# Fitting a helical minibinder to PrpR

How does a small helical protein grip a surface that mixes nonpolar side chains with charged ones? The site considered here, on the propionate catabolism operon regulatory protein PrpR of Enterobacteriaceae, is largely helical and poses that problem. Covering its nonpolar atoms releases water, but polar groups that lose water need new partners.

Target sequence: MNKTKDIAASPLCFVSPYPQLAKAAEALVAQLDYAVTIHQTTLNRILDELPLLESRGHQVLISRGGCAEILKKHSKLPVVEIKMSGYDILDALIPFKGQKGTVGIVGFSSVIKGCARVAEQLNINYKIFTLQGNDKETISCLKRQLASTPLDCIVGDTVCQDYFSPLGSQFRLLDSSPASITEALEEARSLYLAFRSQLLERHHLQLILRSV

Starting binder, 94 residues: DDDEEEEFFSFYRRFKRSANKLLDRFVLEGEPITEEQFEKMRKKYKKFKKEFKKYAKKNSNFNVFFIGRFLRTLRVPFGDDDDDDDDDFFRRFR

Folding the sequences together gives this model.
Amino acid sequence: MNKTKDIAASPLCFVSPYPQLAKAAEALVAQLDYAVTIHQTTLNRILDELPLLESRGHQVLISRGGCAEILKKHSKLPVVEIKMSGYDILDALIPFKGQKGTVGIVGFSSVIKGCARVAEQLNINYKIFTLQGNDKETISCLKRQLASTPLDCIVGDTVCQDYFSPLGSQFRLLDSSPASITEALEEARSLYLAFRSQLLERHHLQLILRSV
Amino acid sequence: DDDEEEEFFSFYRRFKRSANKLLDRFVLEGEPITEEQFEKMRKKYKKFKKEFKKYAKKNSNFNVFFIGRFLRTLRVPFGDDDDDDDDDFFRRFR
Repeated sequence: MNKTKDIAASPLCFVSPYPQLAKAAEALVAQLDYAVTIHQTTLNRILDELPLLESRGHQVLISRGGCAEILKKHSKLPVVEIKMSGYDILDALIPFKGQKGTVGIVGFSSVIKGCARVAEQLNINYKIFTLQGNDKETISCLKRQLASTPLDCIVGDTVCQDYFSPLGSQFRLLDSSPASITEALEEARSLYLAFRSQLLERHHLQLILRSV
Repeated sequence: DDDEEEEFFSFYRRFKRSANKLLDRFVLEGEPITEEQFEKMRKKYKKFKKEFKKYAKKNSNFNVFFIGRFLRTLRVPFGDDDDDDDDDFFRRFR
């Protein structure tokens, strides 16, 4: 089962929990001067796939959000997280500049902390809807809150998409920009090169110490 | 020529880093943008935009679209509101 999957393994593996991120990463990796393996998966599948990924020779994993959290918790490999940048938040909110309607900003506190600052600067009317958990009662309560509030659009991250996209076509996803993906790839490469350099120094010292 | 393209992407990476650092400090860390920082970034934006227009005349690849969208977004805080030529130029990166 490992023969065809062991080919082309590279030190860096980009683990994408959804297709749009994988496609963005593919376009960027094609422009890089170093190899990155892209593994398309889902939050439900990544834990089962992890032993295979760890057996393929990867040294650093790159991912985002909940997938990155799962990998950090369960993998023996270092994990570089794709972070939400100030540019990503600006880019997501610019379409609402100058509009009279109200934008609902939905997410965990860590995802939405900069959204208010950008909305204030762009004179966007907004309201924050903070997720405190993802249990059924919490989600149901928040859905009722959103339905009772006059909103032109709802903006949220990928955690919110499955729960709130049925509220209509007004949901907009906070997604990772190419800039954020590139920064994470460069961080992962730097981490690998530093680790490899450290291993080479230790091996050289071991050869010296073993000489008769 | 490969050297000319390498210089362009080196400039793009420096510009991107500078802009993202300023935006991250404001958006993520809550640090106000000072007038001096704002004017410095506007100057960098103008310089890079000029070089990007040259690159975009010679190329029609994914990077042109990508960098064009990046510049279109940064036009909001750092662009010149009076530049009608930019309206036409950025229309293709919507």

All structures and outcomes here are computed, with the effect of each substitution inferred from a modelled interface and never measured.

The binder initially meets the target mainly through its first and third helices. Each design is built from, and compared with, the best one so far, called the reference. Substitutions always refer to the binder.

## Leu23Met + Asp24Glu

The predicted effect of Leu23Met + Asp24Glu on binding is strongly unfavorable. In the reference's first helix, Leu23 rests against target Gly86, Tyr87 and Leu90, while Asp24 hydrogen-bonds to the Gly86 backbone. Longer side chains may overshoot these close partners, but the variant has no reliable pose, and neither substitution can be blamed alone.

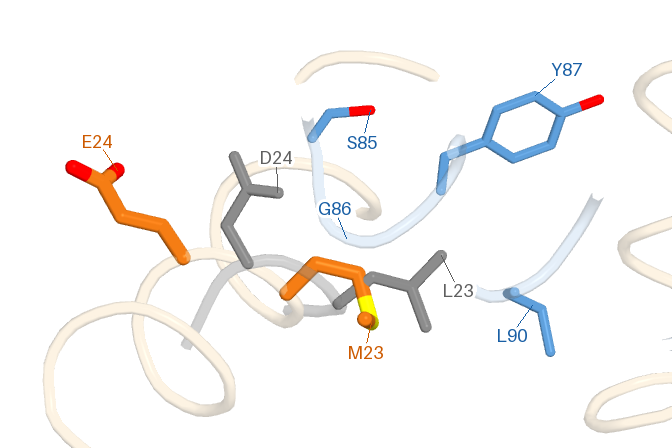
Leu23Met + Asp24Glu is laid onto the reference pose near target Gly86, Tyr87 and Leu90, with old side chains gray, new ones orange and target residues blue. Dashes in these pictures mark polar contacts in a single prediction; the description keeps to bonds found in a majority of the models.

## Phe26Tyr

Following Phe26Tyr, the complex shows improved predicted binding. The first-helix ring still lies against target Arg117 and Gln121, and a hydrogen bond to Gln121 replaces one from the binder's backbone to Arg117. Tyrosine probably suits this polar patch because it adds a hydroxyl without giving up aromatic packing. This design becomes the reference.

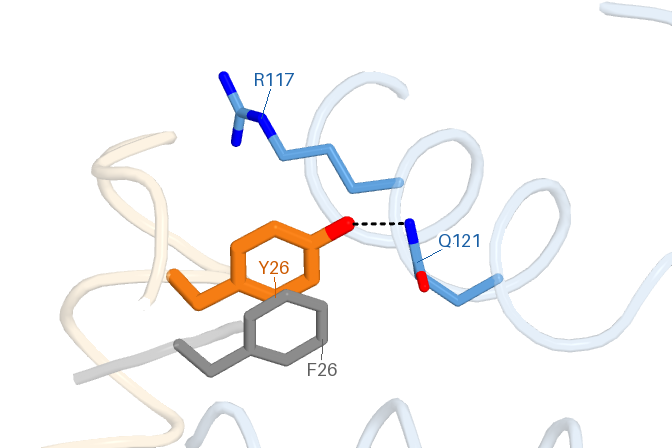
Phe26Tyr is shown with target Arg117 and Gln121.

## Lys16Leu

With Lys16Leu, the binder likely ranks above the reference. Lys16, in the first helix, has no consistent partner, whereas leucine reaches target Ala179. Covering alanine's methyl group with a helix-friendly, nonpolar side chain plausibly explains the gain. Leu16 is carried forward with Tyr26.

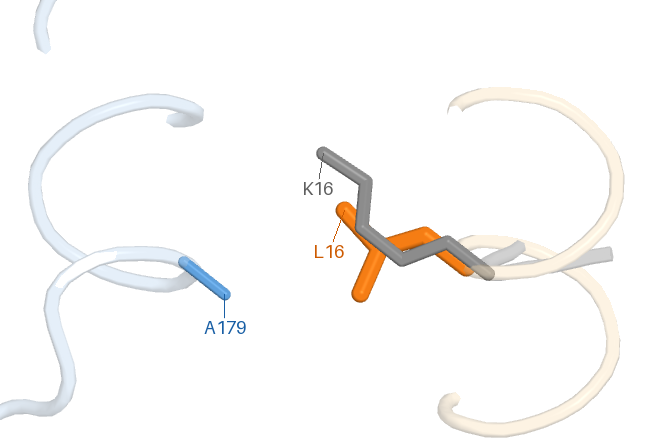
Lys16Leu is shown with target Ala179.

## Leu28Ile

If Leu28Ile goes ahead, the reference is expected to be roughly matched. Both isomers sit against target Ser85 and Gly86 and hydrogen-bond to Arg117 through the first helix's backbone. Binder Tyr26 also regains its backbone bond to Arg117, without evident benefit. Leu28 stays.

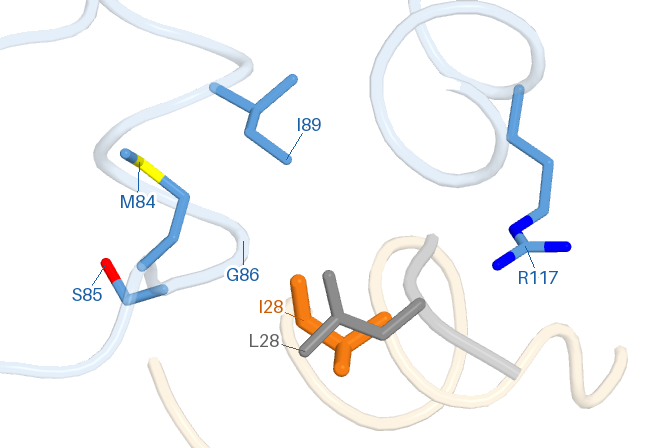
Leu28Ile is shown with target Ser85, Gly86 and Arg117.

## Val27Asn + Glu29Gln

With Val27Asn + Glu29Gln, affinity will probably fall sharply. In the reference's first helix, Val27 nestles among target Gly86, Ile89, Gly114 and Val118, its backbone bonded to Arg117, which Glu29 only grazes. The variant cannot be placed with confidence. A polar amide in valine's nonpolar recess is a plausible cause, though the loss of Glu29's charge may contribute.

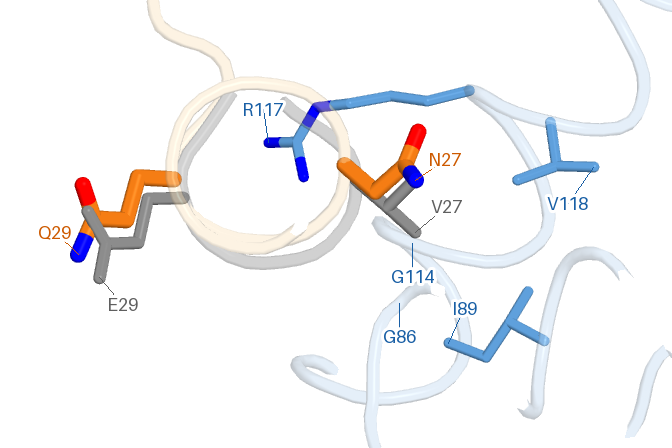
Val27Asn + Glu29Gln is laid onto the reference pose near target Gly86, Ile89, Gly114, Arg117 and Val118.

## Leu23Phe

When Leu23Phe is introduced, predicted binding declines steeply. The ring keeps leucine's contacts with target Gly86 and Leu90 but loses Tyr87, and binder Pro77 parts from Leu90. This lone substitution suggests that shape matters here, since a bulkier hydrophobic group seems to fit poorly. Leu23 stays.

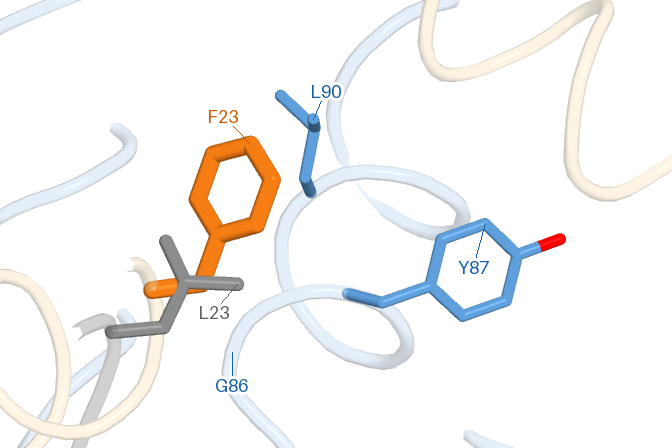
Leu23Phe is shown with target Gly86, Tyr87 and Leu90.

## Phe66Glu

The computed effect of Phe66Glu is essentially null. Glutamate lies against target Pro178 from the third helix, as phenylalanine does. Tolerance of so different a side chain suggests a partly exposed contact that does not need a ring. The reference stands.

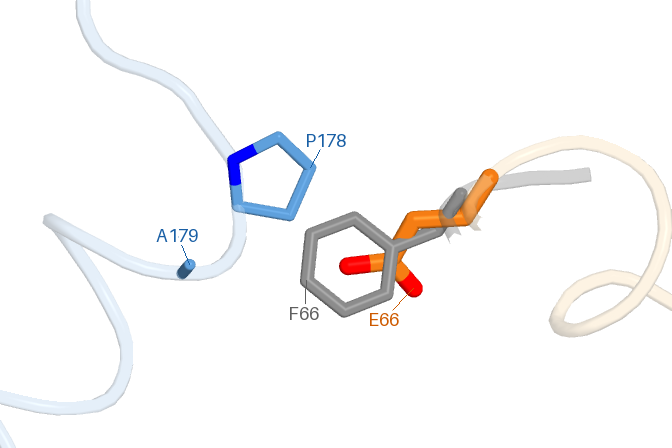
Phe66Glu is shown with target Pro178 and Ala179.

## Leu74Ile

Following Leu74Ile, modelled binding is about unchanged. Either isomer presents a nonpolar surface from the third helix to target Tyr87, so the position of the branch seems unimportant. Leu74 is retained.

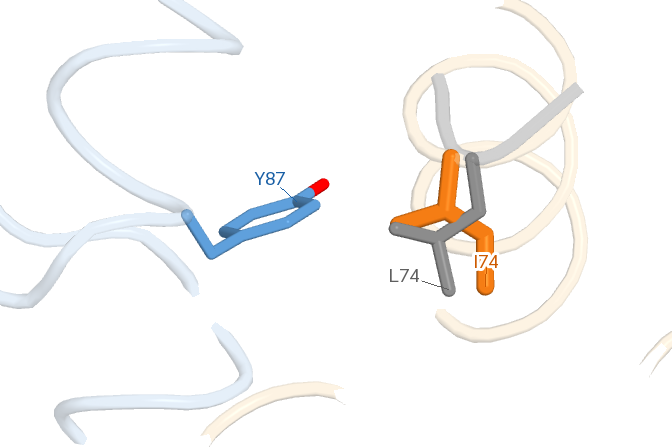
Leu74Ile is shown with target Tyr87.

## Arg13Thr

With Arg13Thr, the binder likely ranks alongside the reference. Arg13, in the first helix, only brushes target Glu186, and threonine finds no lasting partner. Opposite charges that hardly meet apparently contribute little. The substitution is not kept.

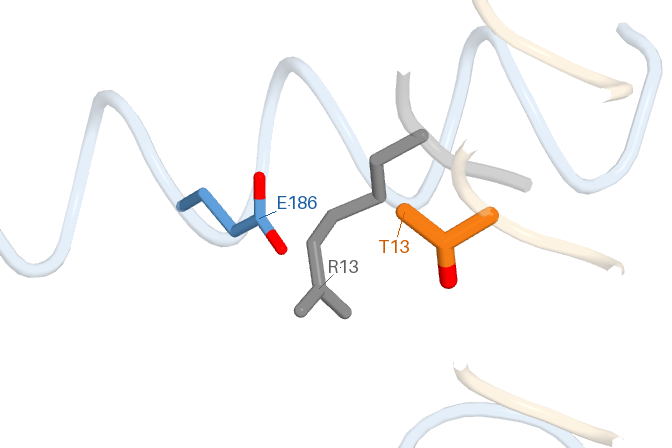
Arg13Thr is shown with target Glu186.

## Asn20Arg + Val27Gln

If Asn20Arg + Val27Gln goes ahead, the reference is predicted to remain by far the better binder. Asn20, in the first helix, makes only glancing contact with target Tyr87, while Val27 fills its recess. No dependable pose emerges for the variant. Glutamine may be too long and polar for valine's place, but arginine's share is unknown.

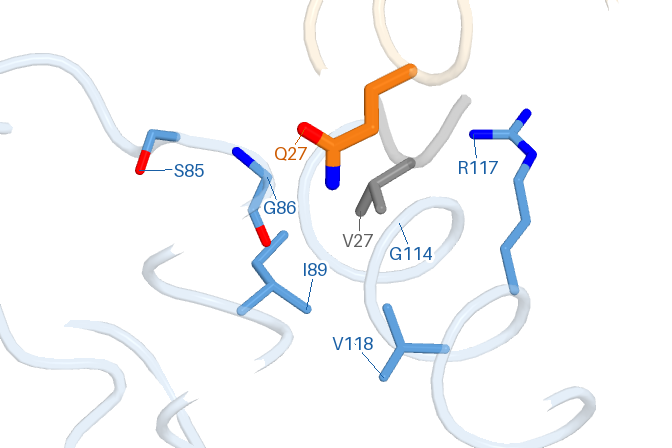
Val27Gln is laid onto the reference pose near target Gly86, Ile89, Gly114 and Val118.

## Pro77Phe

With Pro77Phe, affinity will probably stay put. This loop position still touches target Leu90. Elsewhere, binder Tyr26 loses its packing against target Gln121, binder Leu74 leaves target Tyr87, and binder Arg69 approaches the like-charged target Arg172. The contacts do not explain why these changes cost so little. Pro77 stays.

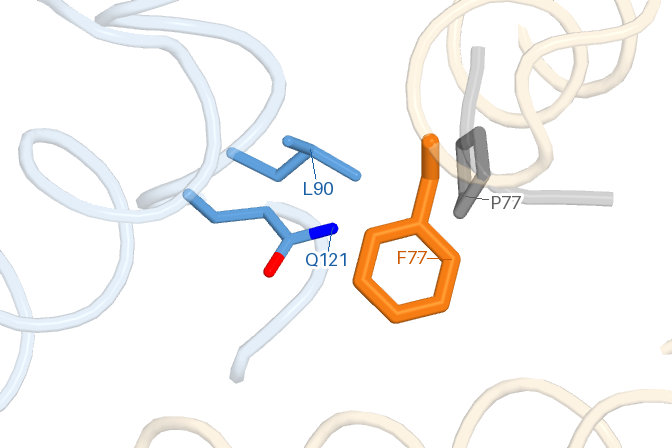
Pro77Phe is shown with target Leu90 and Gln121.

## Val27Phe + Phe70Trp

When Val27Phe + Phe70Trp is introduced, predicted binding drops heavily. Phe27 touches target Gly86, Val118 and Gln121, but loses Ile89, Gly114 and the backbone bond to Arg117. Binder Leu23 also leaves target Leu90. In the third helix, Trp70 keeps phenylalanine's contact with target Tyr87. The pattern suggests a ring too large for valine's recess, although tryptophan is not cleared.

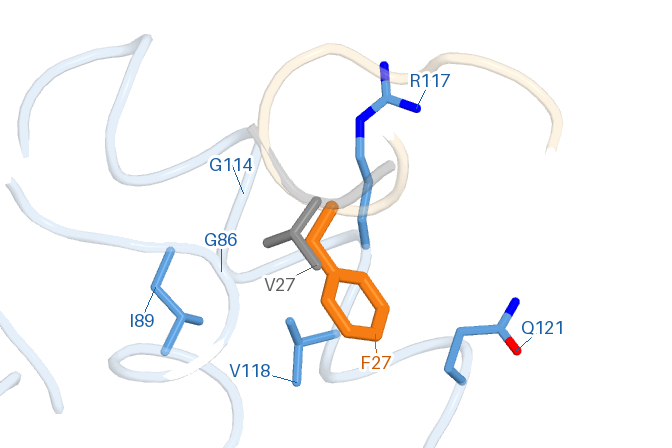
Val27Phe is shown with target Gly86, Ile89, Gly114, Arg117, Val118 and Gln121.

## Thr73Val

The predicted effect of Thr73Val is negligible. Valine preserves threonine's packing from the third helix against target Tyr87, Leu90, Asp91 and Ile94, but cannot hydrogen-bond to Asp91. Binder Leu23 again leaves target Leu90. Shape appears to matter more here than the hydroxyl. Thr73 is retained.

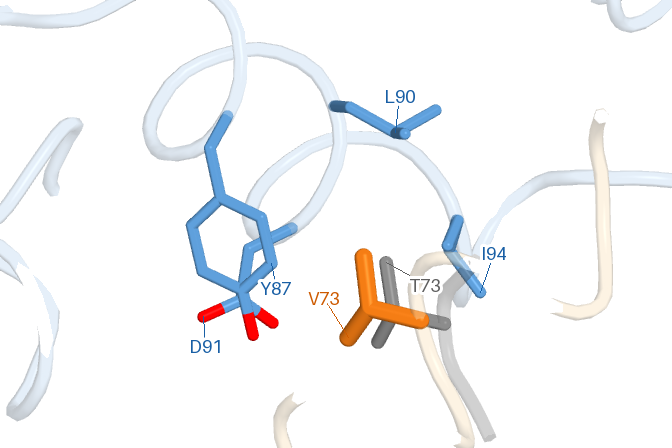
Thr73Val is shown with target Tyr87, Leu90, Asp91 and Ile94.

## Tyr12Ile + Val27Tyr

Following Tyr12Ile + Val27Tyr, the complex shows severely impaired predicted binding, and its pose is uncertain. Tyr12, in the first helix, has no regular target contact to lose. Suspicion therefore falls on crowding of valine's recess, though an indirect effect of Ile12 remains possible.

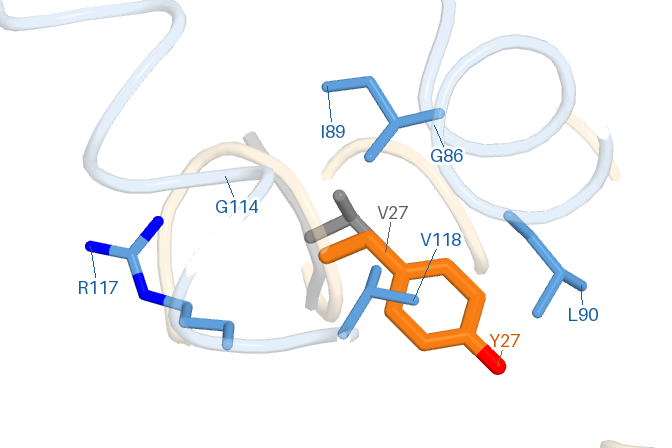
Val27Tyr is laid onto the reference pose near target Gly86, Ile89, Gly114 and Val118.

## Phe66Ile

With Phe66Ile, the binder likely ranks level with the reference. Isoleucine keeps the contact with target Pro178 and adds the target's Leu28. As with glutamate, this position seems permissive, and an extra contact need not bring a gain. Phe66 stays.

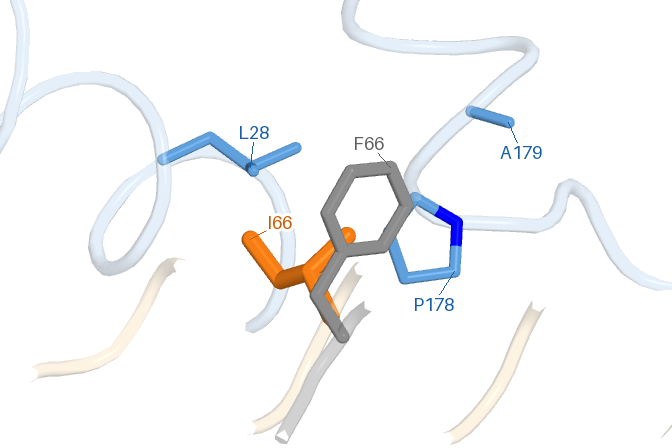
Phe66Ile is shown with target Leu28, Pro178 and Ala179.

## Phe9Arg + Arg13Leu

If Phe9Arg + Arg13Leu goes ahead, the reference is expected to be outperformed. Phe9 has no stable partner, but Arg9 forms a salt bridge with target Glu186. One turn along the first helix, Leu13 packs against that glutamate, which Arg13 only skimmed.

Further along, binder Asn20 gains a hydrogen bond to target Glu183, and binder Asn63 and Phe70 reach target Gln31 and Ala179, respectively. Binder Leu23 loses target Leu90. The charge may be better placed at position 9, with leucine sheltering the ion pair, but neither substitution is tested alone. Both enter the new reference.

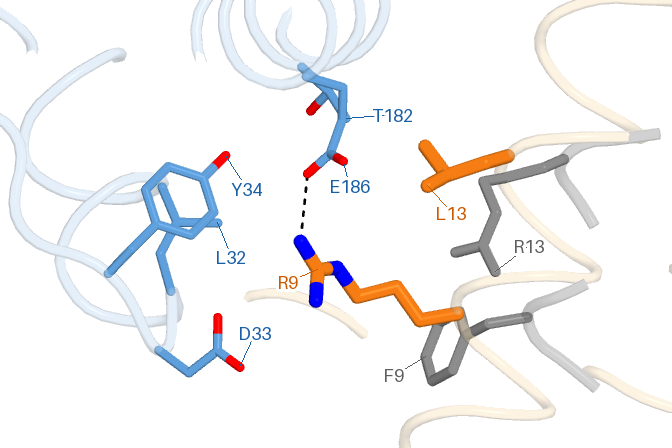
Phe9Arg + Arg13Leu is shown with target Thr182 and Glu186.

## Pro77Glu

With Pro77Glu, affinity will probably decrease greatly. The loop residue abandons target Leu90 and hydrogen-bonds to target Gln121, the pose shifts, and binder Tyr26 loses its own bond to Gln121. Since phenylalanine is tolerated in an earlier design, the likely trouble is a charge replacing a nonpolar contact, more than the loss of proline itself. Pro77 stays.

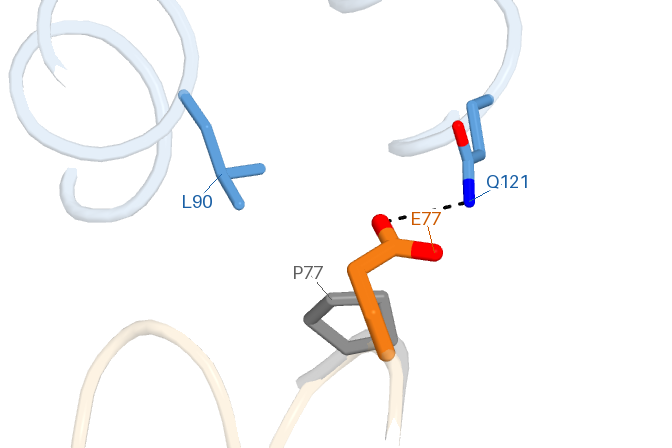
Pro77Glu is shown with target Leu90 and Gln121.

## Leu28Phe + Phe66Leu

When Leu28Phe + Phe66Leu is introduced, predicted binding declines. Phe28 adds target Met84 and Ile89 to Ser85 and Gly86, while binder Val27 loses Ile89. Leu66 keeps target Leu28 and Pro178 but loses target Ala27. Given the earlier tolerance at position 66, the new ring may be crowding valine, though the two effects are not separated. Neither substitution is kept.

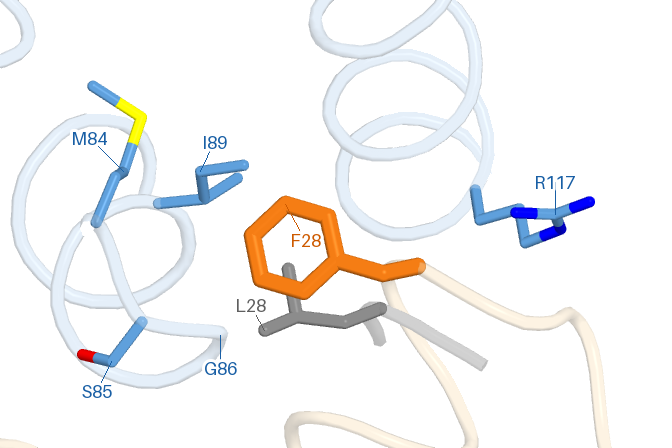
Leu28Phe is shown with target Met84, Ser85, Gly86 and Ile89.

## The resulting binder

The best design overall carries Phe9Arg + Arg13Leu + Lys16Leu + Phe26Tyr. It is predicted to bind far better than the starting design, with a confidently modelled interface.

Its sequence: DDDEEEEFRSFYLRFLRSANKLLDRYVLEGEPITEEQFEKMRKKYKKFKKEFKKYAKKNSNFNVFFIGRFLRTLRVPFGDDDDDDDDDFFRRFR

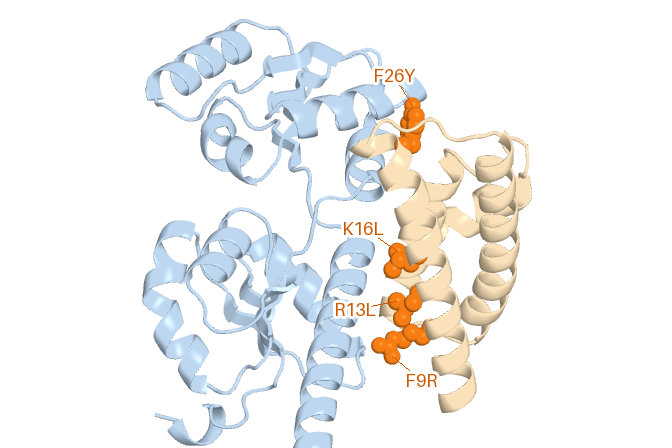
The whole final complex shows the target in pale blue, the binder in pale orange and the side chains that differ from the start as orange spheres.

## What this target asks of a binder

The predictions favor a core of modest-sized nonpolar side chains: binder Leu23 against target Gly86 and Tyr87, Val27 among target Gly86, Ile89, Gly114 and Val118, and leucine or isoleucine at binder position 28. Binder Asp24 bonds to the target backbone alongside them. Every design replacing Val27 with something polar or aromatic fares far worse, although each includes a second substitution.

Around this core, the predictions favor binder Tyr26 for packing and hydrogen bonding at target Gln121, Leu16 over target Ala179, and Arg9 together with Leu13 at target Glu186. The third helix covers target Tyr87, Leu90 and Ile94 and appears more forgiving, accepting threonine or valine at 73, leucine or isoleucine at 74, and varied chemistry at 66.

The modelled results argue against phenylalanine at binder position 23, probably against extra bulk at 27 and 28, and against glutamate at 77, where a nonpolar side chain against target Leu90 is preferred.